# Fitting a minibinder to formiminotetrahydrofolate cyclodeaminase

A methionine, its greasy side chain next to a charged arginine, sits in the middle of a helical surface on Bacteroides formiminotetrahydrofolate cyclodeaminase. That surface is the target of a 75-residue minibinder.

Target sequence: MLSDLTIKEYLEKTAGKNAVPAGGSASALSAALAASLTEKIANLIASKQENEDAKAEMEEISERMNALREEFTQCIDRDVEAYQELANAYKMPEETEDDKKDRDEQIQKSILIAAMRPFDVAEMAVLMMDFIFEVAKQADKKTISDVCAAMSLARSAVFGSSLITKENILQLKSKGIVIELTKKSDDFQKLAFQKEQELLDWIRK

Starting binder sequence: GLTELQKLEKVLMAQLKSEKPDKGQAFDDLIETTKLSNQLYDLMDAHHDTDDGGIKDSLSDQIDDVIAKLEKTLA

The predicted pose of the binder on its target:
């Protein structure tokens, strides 16, 4: 499991000659870091909050960031697993017409799953950015730069993951799925840019 | 029946077209959907990787069960 490695070991593998880990796993790690930072700051704000409703709001955000941290951590490994399954599909027999049909079907299934891995990262990261903004509204001078770091990491995860989804689907035969994945991936990138800009504009007030 | 690829394409199309009325519900549903869809992917990989007909039949039932749960979550 890549997520069990030390940071140094993960970076060494990422810099290595193997096809994986690559941009998909790295984008999931960026999202996991964003969730972790946001969880930390939400908990800190909640610990100082005297108003029970405002405290509960930050605690709810913290719980959601915890769930995202766990899910994004799994996504670090899912990217490599999807690559391995796709590589295995290309090794299937091609001797008979039935073999060719089975191989083609498995390749298409494996490409689709490989495209969904980064798609899930991007979709979750876009929603996470709304919660990062809510935390930023309550942050003080001591914490605002960590919240901004989390927002930048989330935007980066959306951009990287969305590009990888669009790359993976180039070989899909299902035109309906290609259309929907492309549209949503483009929308995610647009939304991530807008959501980060909203935070930067809010900070300048 | 539908092949595993056809089942996957159908449920993923439903997932991609799903809309939610508020951000809190959308977040909770997205986490559940992501967990179920990754369970589906793991079951489909396991089904492909085994040669045991009894295990394949059990995995096919589990795949259908997870698809039903996904369809319920997306409704």
């Amino acid at each position: 499991m890549l997520s069990d490695l030390t940071i140094k070991e993960y970076l060494e593998k990422t810099a290595g000659k193997n096809a994986v880990p690559a941009g998909g796993s790295a984008s999931a790690l960026s999202a996991a870091l964003a969730a972790s930072l946001t969880e930390k700051i939400a908990n800190l704000i909640a610990s100082k909050q005297e108003n029970e409703d405002a405290k509960a709001e930050m605690e709810e955000i913290s719980e959601r960031m915890n769930a995202l941290r766990e899910e994004f951590t799994q996504c670090i490994d899912r990217d490599v697993e999807a690559y391995q399954e796709l590589a295995n599909a290309y090794k299937m027999p091609e001797e008979t017409e039935d073999d060719k049909k089975d191989r083609d079907e498995q390749i298409q299934k494996s490409i689709l799953i490989a495209a969904m891995r980064p798609f899930d990262v991007a979709e979750m990261a876009v929603l996470m950015m709304d919660f990062i903004f809510e935390v930023a509204k309550q942050a003080d001078k001591k914490t605002i730069s960590d919240v901004c770091a989390a927002m930048s990491l989330a935007r980066s995860a959306v951009f990287g993951s969305s590009l990888i989804t669009k790359e993976n689907i180039l070989q899909l035969k299902s035109k309906g799925i290609v259309i929907e994945l492309t549209k949503k991936s483009d929308d995610f990138q647009k939304l991530a840019f807008q959501k980060e800009q909203e935070l930067l504009d809010w900070i300048r007030k | 029946g539908l092949t595993e690829l056809q089942k996957l394409e159908k449920v993923l199309m439903a997932q991609l077209k799903s809309e939610k009325p508020d951000k809190g519900q959308a977040f909770d549903d997205l986490i559940e959907t992501t967990k179920l869809s990754n369970q589906l992917y793991d079951l489909m990989d396991a089904h492909h990787d085994t040669d045991d007909g009894g295990i394949k039949d059990s995995l096919s039932d589990q795949i259908d069960d997870v698809i039903a749960k996904l369809e319920k979550t997306l409704a």

However plausible they look, all structures and binding effects here are computed, not measured. Each candidate is made from the best design so far, called the parent, and compared with it. Edits are always in the binder.

## Both ends of helix 2 and the face of helix 1

Problem 1. Lys23 forms a salt bridge with target Asp130, and Tyr41 rests against target Ile113 and Met116. What happens with Lys23Tyr and Tyr41Trp together?

Solution. The pair is predicted to destabilize the complex greatly. Tyr23 only grazes Asp130, while Trp41 keeps the old contacts and adds target Arg117. The lost salt bridge is a likely cause, though this candidate cannot separate the edits.

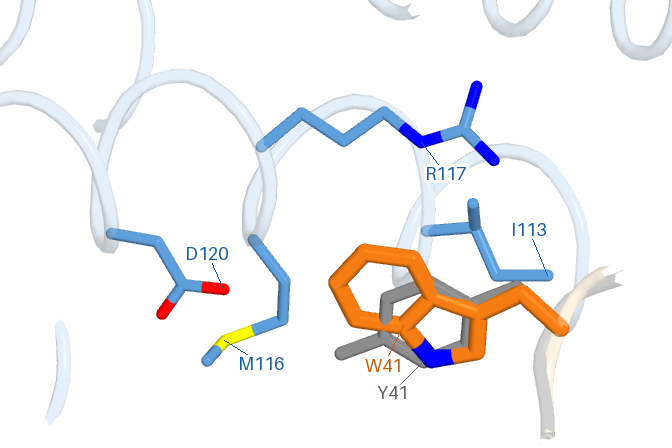
Tyr41Trp, with the old side chain gray, the new one orange, and target Ile113, Met116, Arg117 and Asp120 blue. Each close-up shows one of several predicted models, with close polar atoms joined by dashes; a bond that most other predictions lack is treated as absent in the text.

Problem 2. Leu8, on helix 1, lies against target Leu112 and Ile113. How does Leu8His fare?

Solution. A large destabilization is predicted. His8 touches Leu112 but not Ile113, and nearby salt bridges rearrange. A polar ring probably suits this hydrophobic patch poorly.

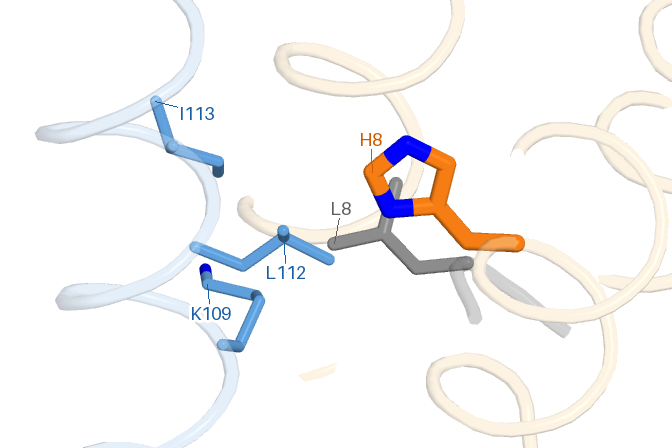
Leu8His beside target Lys109, Leu112 and Ile113.

Problem 3. Asp45, on helix 2, sits against target Glu85, another negative charge. What does Asp45Lys do?

Solution. Predicted stability is about the same, so the start remains the parent. Lys45 forms a salt bridge with Glu85, but water may screen these charges enough that the swap matters little.

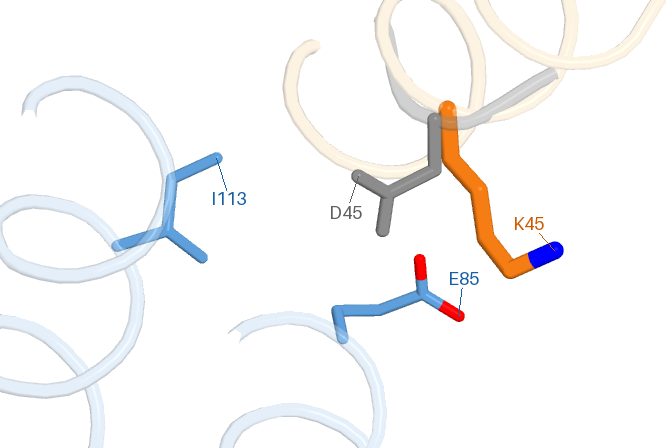
Asp45Lys with target Glu85 and Ile113.

Problem 4. Thr3, in the opening loop, touches target Glu105, and Lys23 pairs with target Asp130. What follows from Thr3Arg with Lys23Tyr?

Solution. These edits are predicted to destabilize the complex severely. Arg3 finds no lasting partner, and Tyr23 lies against target Asp130 and Phe131 without a salt bridge. Suspicion falls on the edit shared with candidate 1.

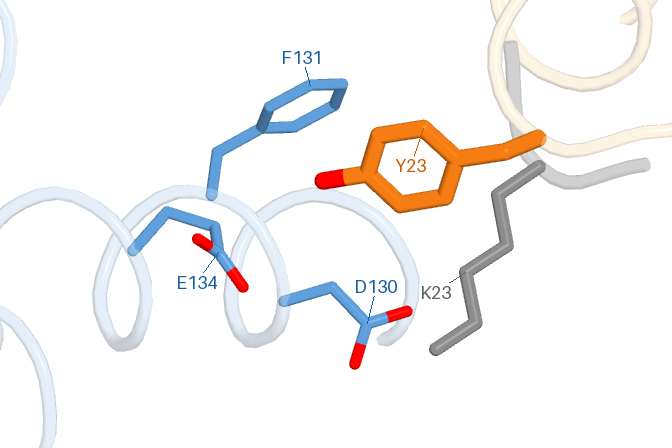
Lys23Tyr near target Asp130, Phe131 and Glu134.

## The middle of helix 2

Problem 5. Leu30 presses against target Glu123, Met124 and Leu127. What is the effect of Leu30Ala?

Solution. The edit is predicted to stabilize the complex, and this candidate becomes the parent. Ala30 hardly reaches those residues, but binder Phe27 gains contact with target Met65 and Leu127, and binder Gln15 hydrogen-bonds to target Asp120. Removing bulk may let the surrounding surface settle closer.

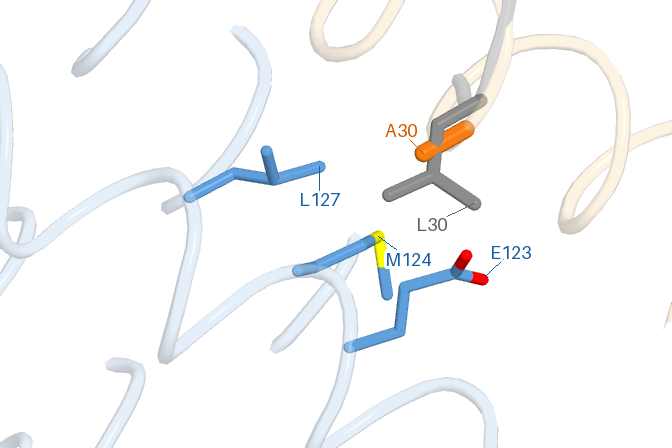
Leu30Ala facing target Glu123, Met124 and Leu127.

## The first turns of each helix

Problem 6. In this parent, Leu5 touches target Gln108 and Lys109, while Leu8 touches target Lys109, Leu112 and Ile113. How do Leu5Phe and Leu8Val fare together?

Solution. The complex is predicted to be about as stable as before. Phe5 adds target Glu105 and Leu112, while Val8 has no consistent contact. Phe5 may compensate, or the trouble with His8 may lie more in polarity than in lost packing.

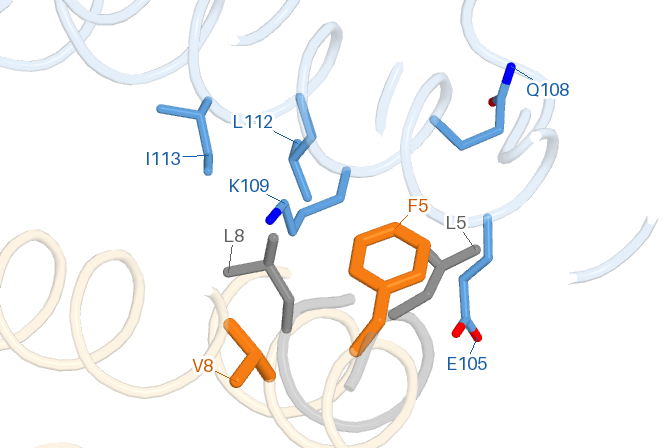
Leu5Phe and Leu8Val with target Glu105, Gln108, Lys109, Leu112 and Ile113.

Problem 7. Lys23 pairs with target Asp130 but also lies near the like charge of target Lys195. What does Lys23Tyr do alone?

Solution. By itself, it is predicted to destabilize the complex greatly. Tyr23 leans on target Asp130 and Phe131, with no contact changes elsewhere. Ring packing apparently cannot replace the charge pair, which could also account for candidates 1 and 4.

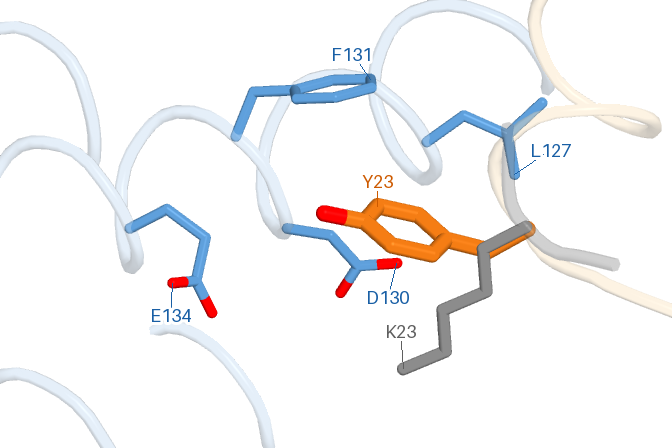
Lys23Tyr among target Leu127, Asp130, Phe131 and Glu134.

Problem 8. Glu4 makes a salt bridge with target Lys109. What comes of Glu4Phe?

Solution. Little changes in predicted stability. Phe4 merely brushes Lys109, so this salt bridge at the edge of the interface seems dispensable.

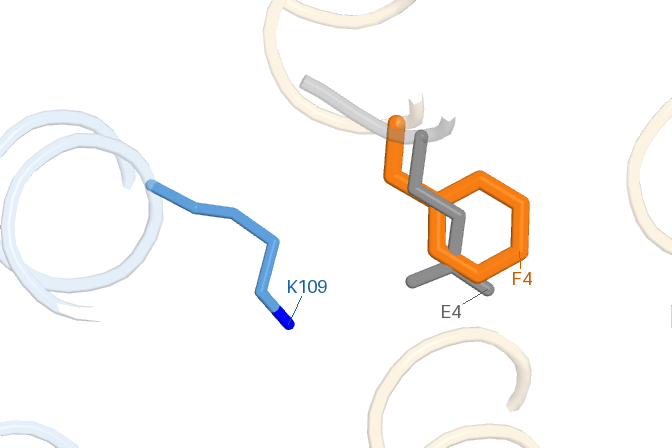
Glu4Phe next to target Lys109.

Problem 9. Leu5 lies along target Gln108 and Lys109. What about Leu5Phe alone?

Solution. The prediction is again level with the parent, which is retained. Phe5 adds contact with target Glu105, and binder Glu9 hydrogen-bonds to target Ser174. A larger ring probably gains little among flexible, polar side chains.

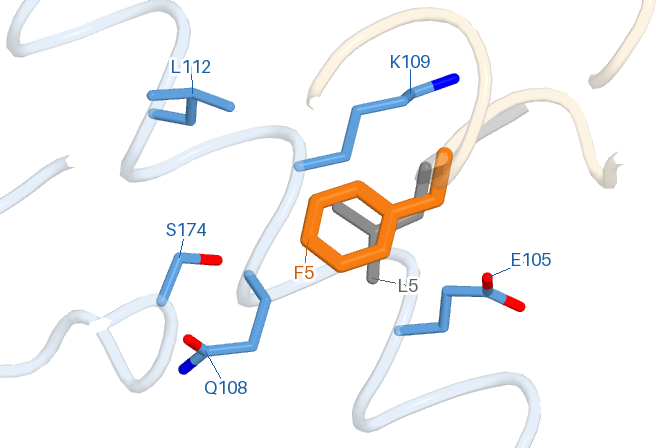
Leu5Phe with target Glu105, Gln108, Lys109, Leu112 and Ser174.

## The central patch and its charged flanks

Problem 10. Ser18, in the loop after helix 1, grazes target Lys184, and Tyr41 now rests on target Ile113 and Arg117. What do Ser18Glu and Tyr41Glu do?

Solution. Together they are predicted to destabilize the complex strongly. Glu18 has no steady partner, while Glu41 keeps Ile113 and forms salt bridges with target Arg78 and Arg117. Those bridges may not repay losing a ring and stripping water from a charge, but neither edit is tested alone.

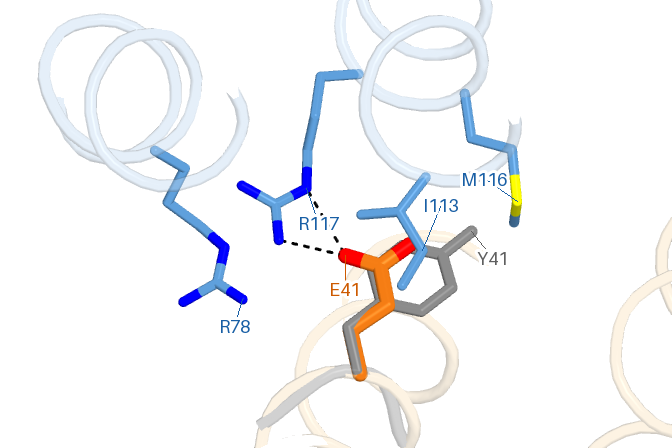
Tyr41Glu amid target Arg78, Ile113, Met116 and Arg117.

Problem 11. Leu12, on helix 1, contacts target Leu112 and Met116. His48, late in helix 2, contacts target Met92 and Gln106. How does Leu12Val with His48Arg compare?

Solution. This pair is predicted to stabilize the complex, and both edits pass into the new parent. Val12 keeps the same partners with less bulk. Arg48 trades the histidine's contacts for a salt bridge with target Glu85, near the like charge of target Lys109. From this candidate alone, either edit could be responsible.

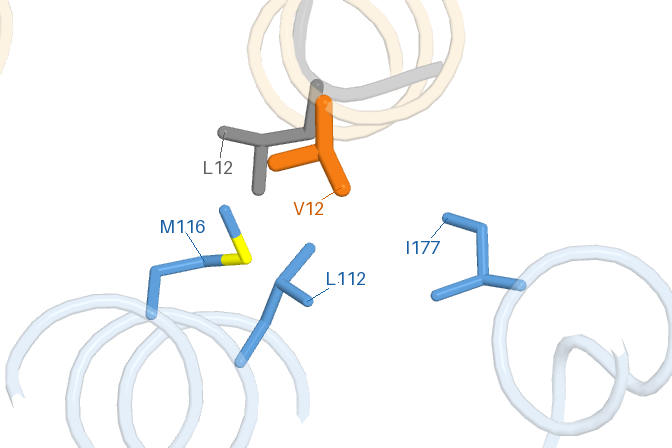
Leu12Val against target Leu112, Met116 and Ile177.

## Along helix 2

Problem 12. Asp45 sits against target Glu85, with which Arg48 now pairs. What happens with Asp45Lys and Arg48His?

Solution. No clear change in stability is predicted. Lys45 takes over the bridge to Glu85, His48 returns to target Met92 and Gln106, and binder Asp42 loses its bridge to target Arg78. The bridges to Glu85 may be interchangeable, or simply unimportant.

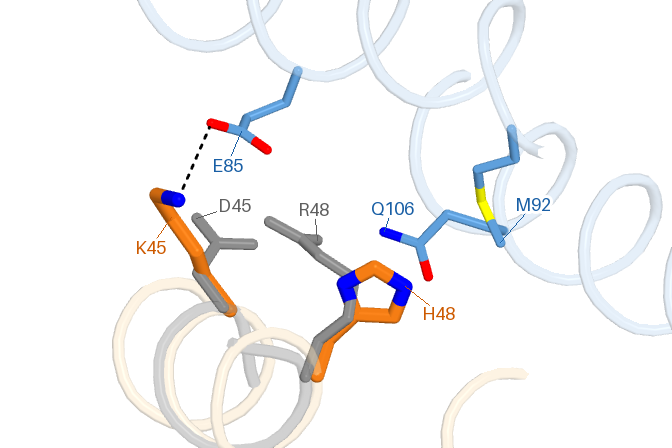
Arg48His and Asp45Lys with target Glu85, Met92 and Gln106.

Problem 13. Thr3 now only skims target Glu105, and Ala30 touches target Glu123. What results from Thr3Asn with Ala30Tyr?

Solution. The prediction is a far less stable complex. Asn3 still skims Glu105, while Tyr30 hydrogen-bonds to Glu123 and contacts target Met124 and Leu127. Elsewhere, binder Lys23 loses its bridge to target Asp130, and binder Gln15 its hydrogen bond to Glu123. Bulk at position 30 probably shifts the helix, consistent with candidate 5, though Asn3 cannot be cleared.

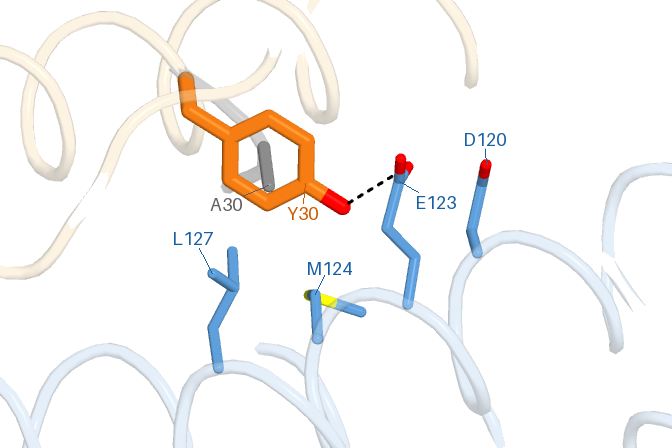
Ala30Tyr facing target Asp120, Glu123, Met124 and Leu127.

Problem 14. Gly24 scarcely reaches target Arg64, and Arg48 pairs with target Glu85. What do Gly24Lys and Arg48His bring?

Solution. They leave predicted stability roughly unchanged. Lys24 bridges to target Glu60 but lies against the positive Arg64, effects that may cancel. His48 regains target Met92 and Gln106.

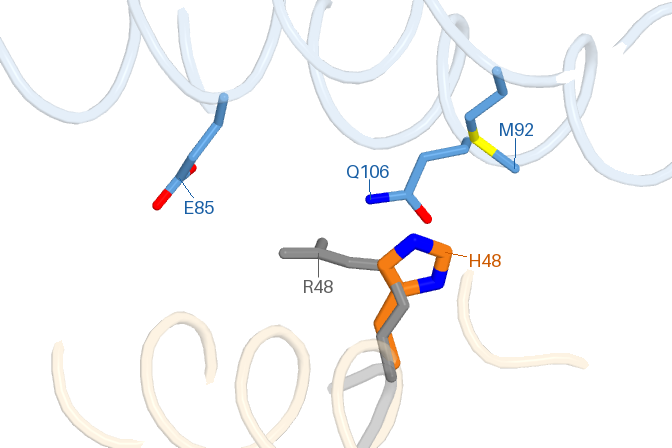
Arg48His near target Glu85, Met92 and Gln106.

Problem 15. Arg48 lies near both target Glu85 and target Lys109. What does Arg48His do alone?

Solution. It is predicted to be about neutral, so the parent keeps Arg48. His48 again touches target Met92 and Gln106, apparently an even trade for the salt bridge. This points to Leu12Val as the main source of the gain in candidate 11, although its unchanged partners do not explain why.

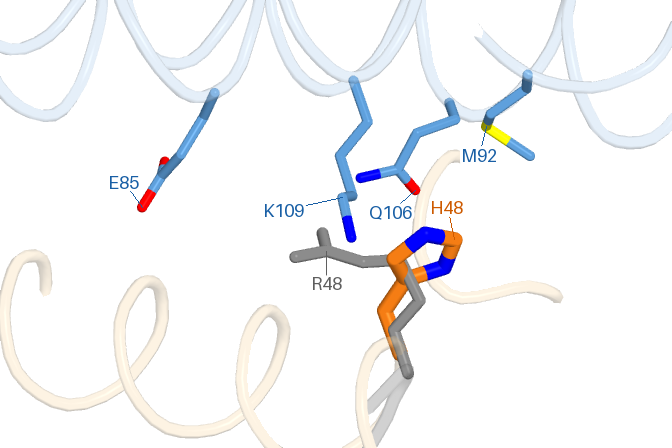
Arg48His with target Glu85, Met92, Gln106 and Lys109.

## The whole interface

The best design is candidate 11, carrying Leu12Val, Leu30Ala and His48Arg. Its complex is predicted to be far more stable than the starting one.

Final binder sequence: GLTELQKLEKVVMAQLKSEKPDKGQAFDDAIETTKLSNQLYDLMDAHRDTDDGGIKDSLSDQIDDVIAKLEKTLA

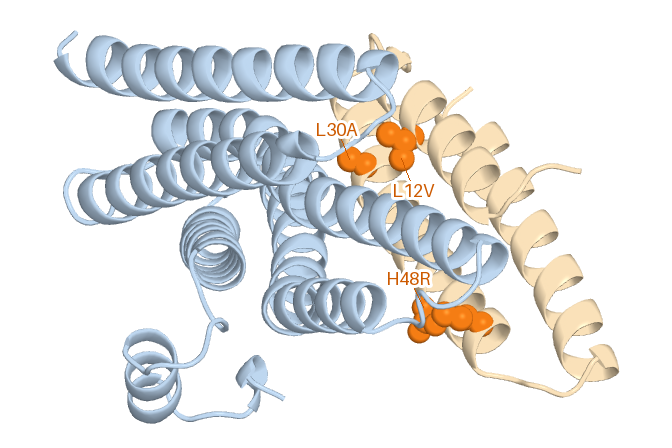
The final complex, with the target pale blue, the binder pale orange, and side chains that differ from the start as orange spheres.

The predictions favor a binder with lysine at position 23 to meet target Asp130, and a small side chain at position 30 opposite target Glu123, Met124 and Leu127. They favor nonpolar residues at positions 8 and 12 over target Leu112, Ile113 and Met116, with valine probably preferable to leucine at 12. Keeping binder Tyr41 looks prudent, though the evidence comes only from paired edits. Binder Leu16 and Phe27 pack broadly in the model but are never varied.

Binder positions 4, 5, 24, 45 and 48 tolerate the substitutions tried, and new salt bridges among them bring no clear predicted gain. The changes to avoid are tyrosine at 23, histidine at 8, bulk at 30, and glutamates introduced together at 18 and 41.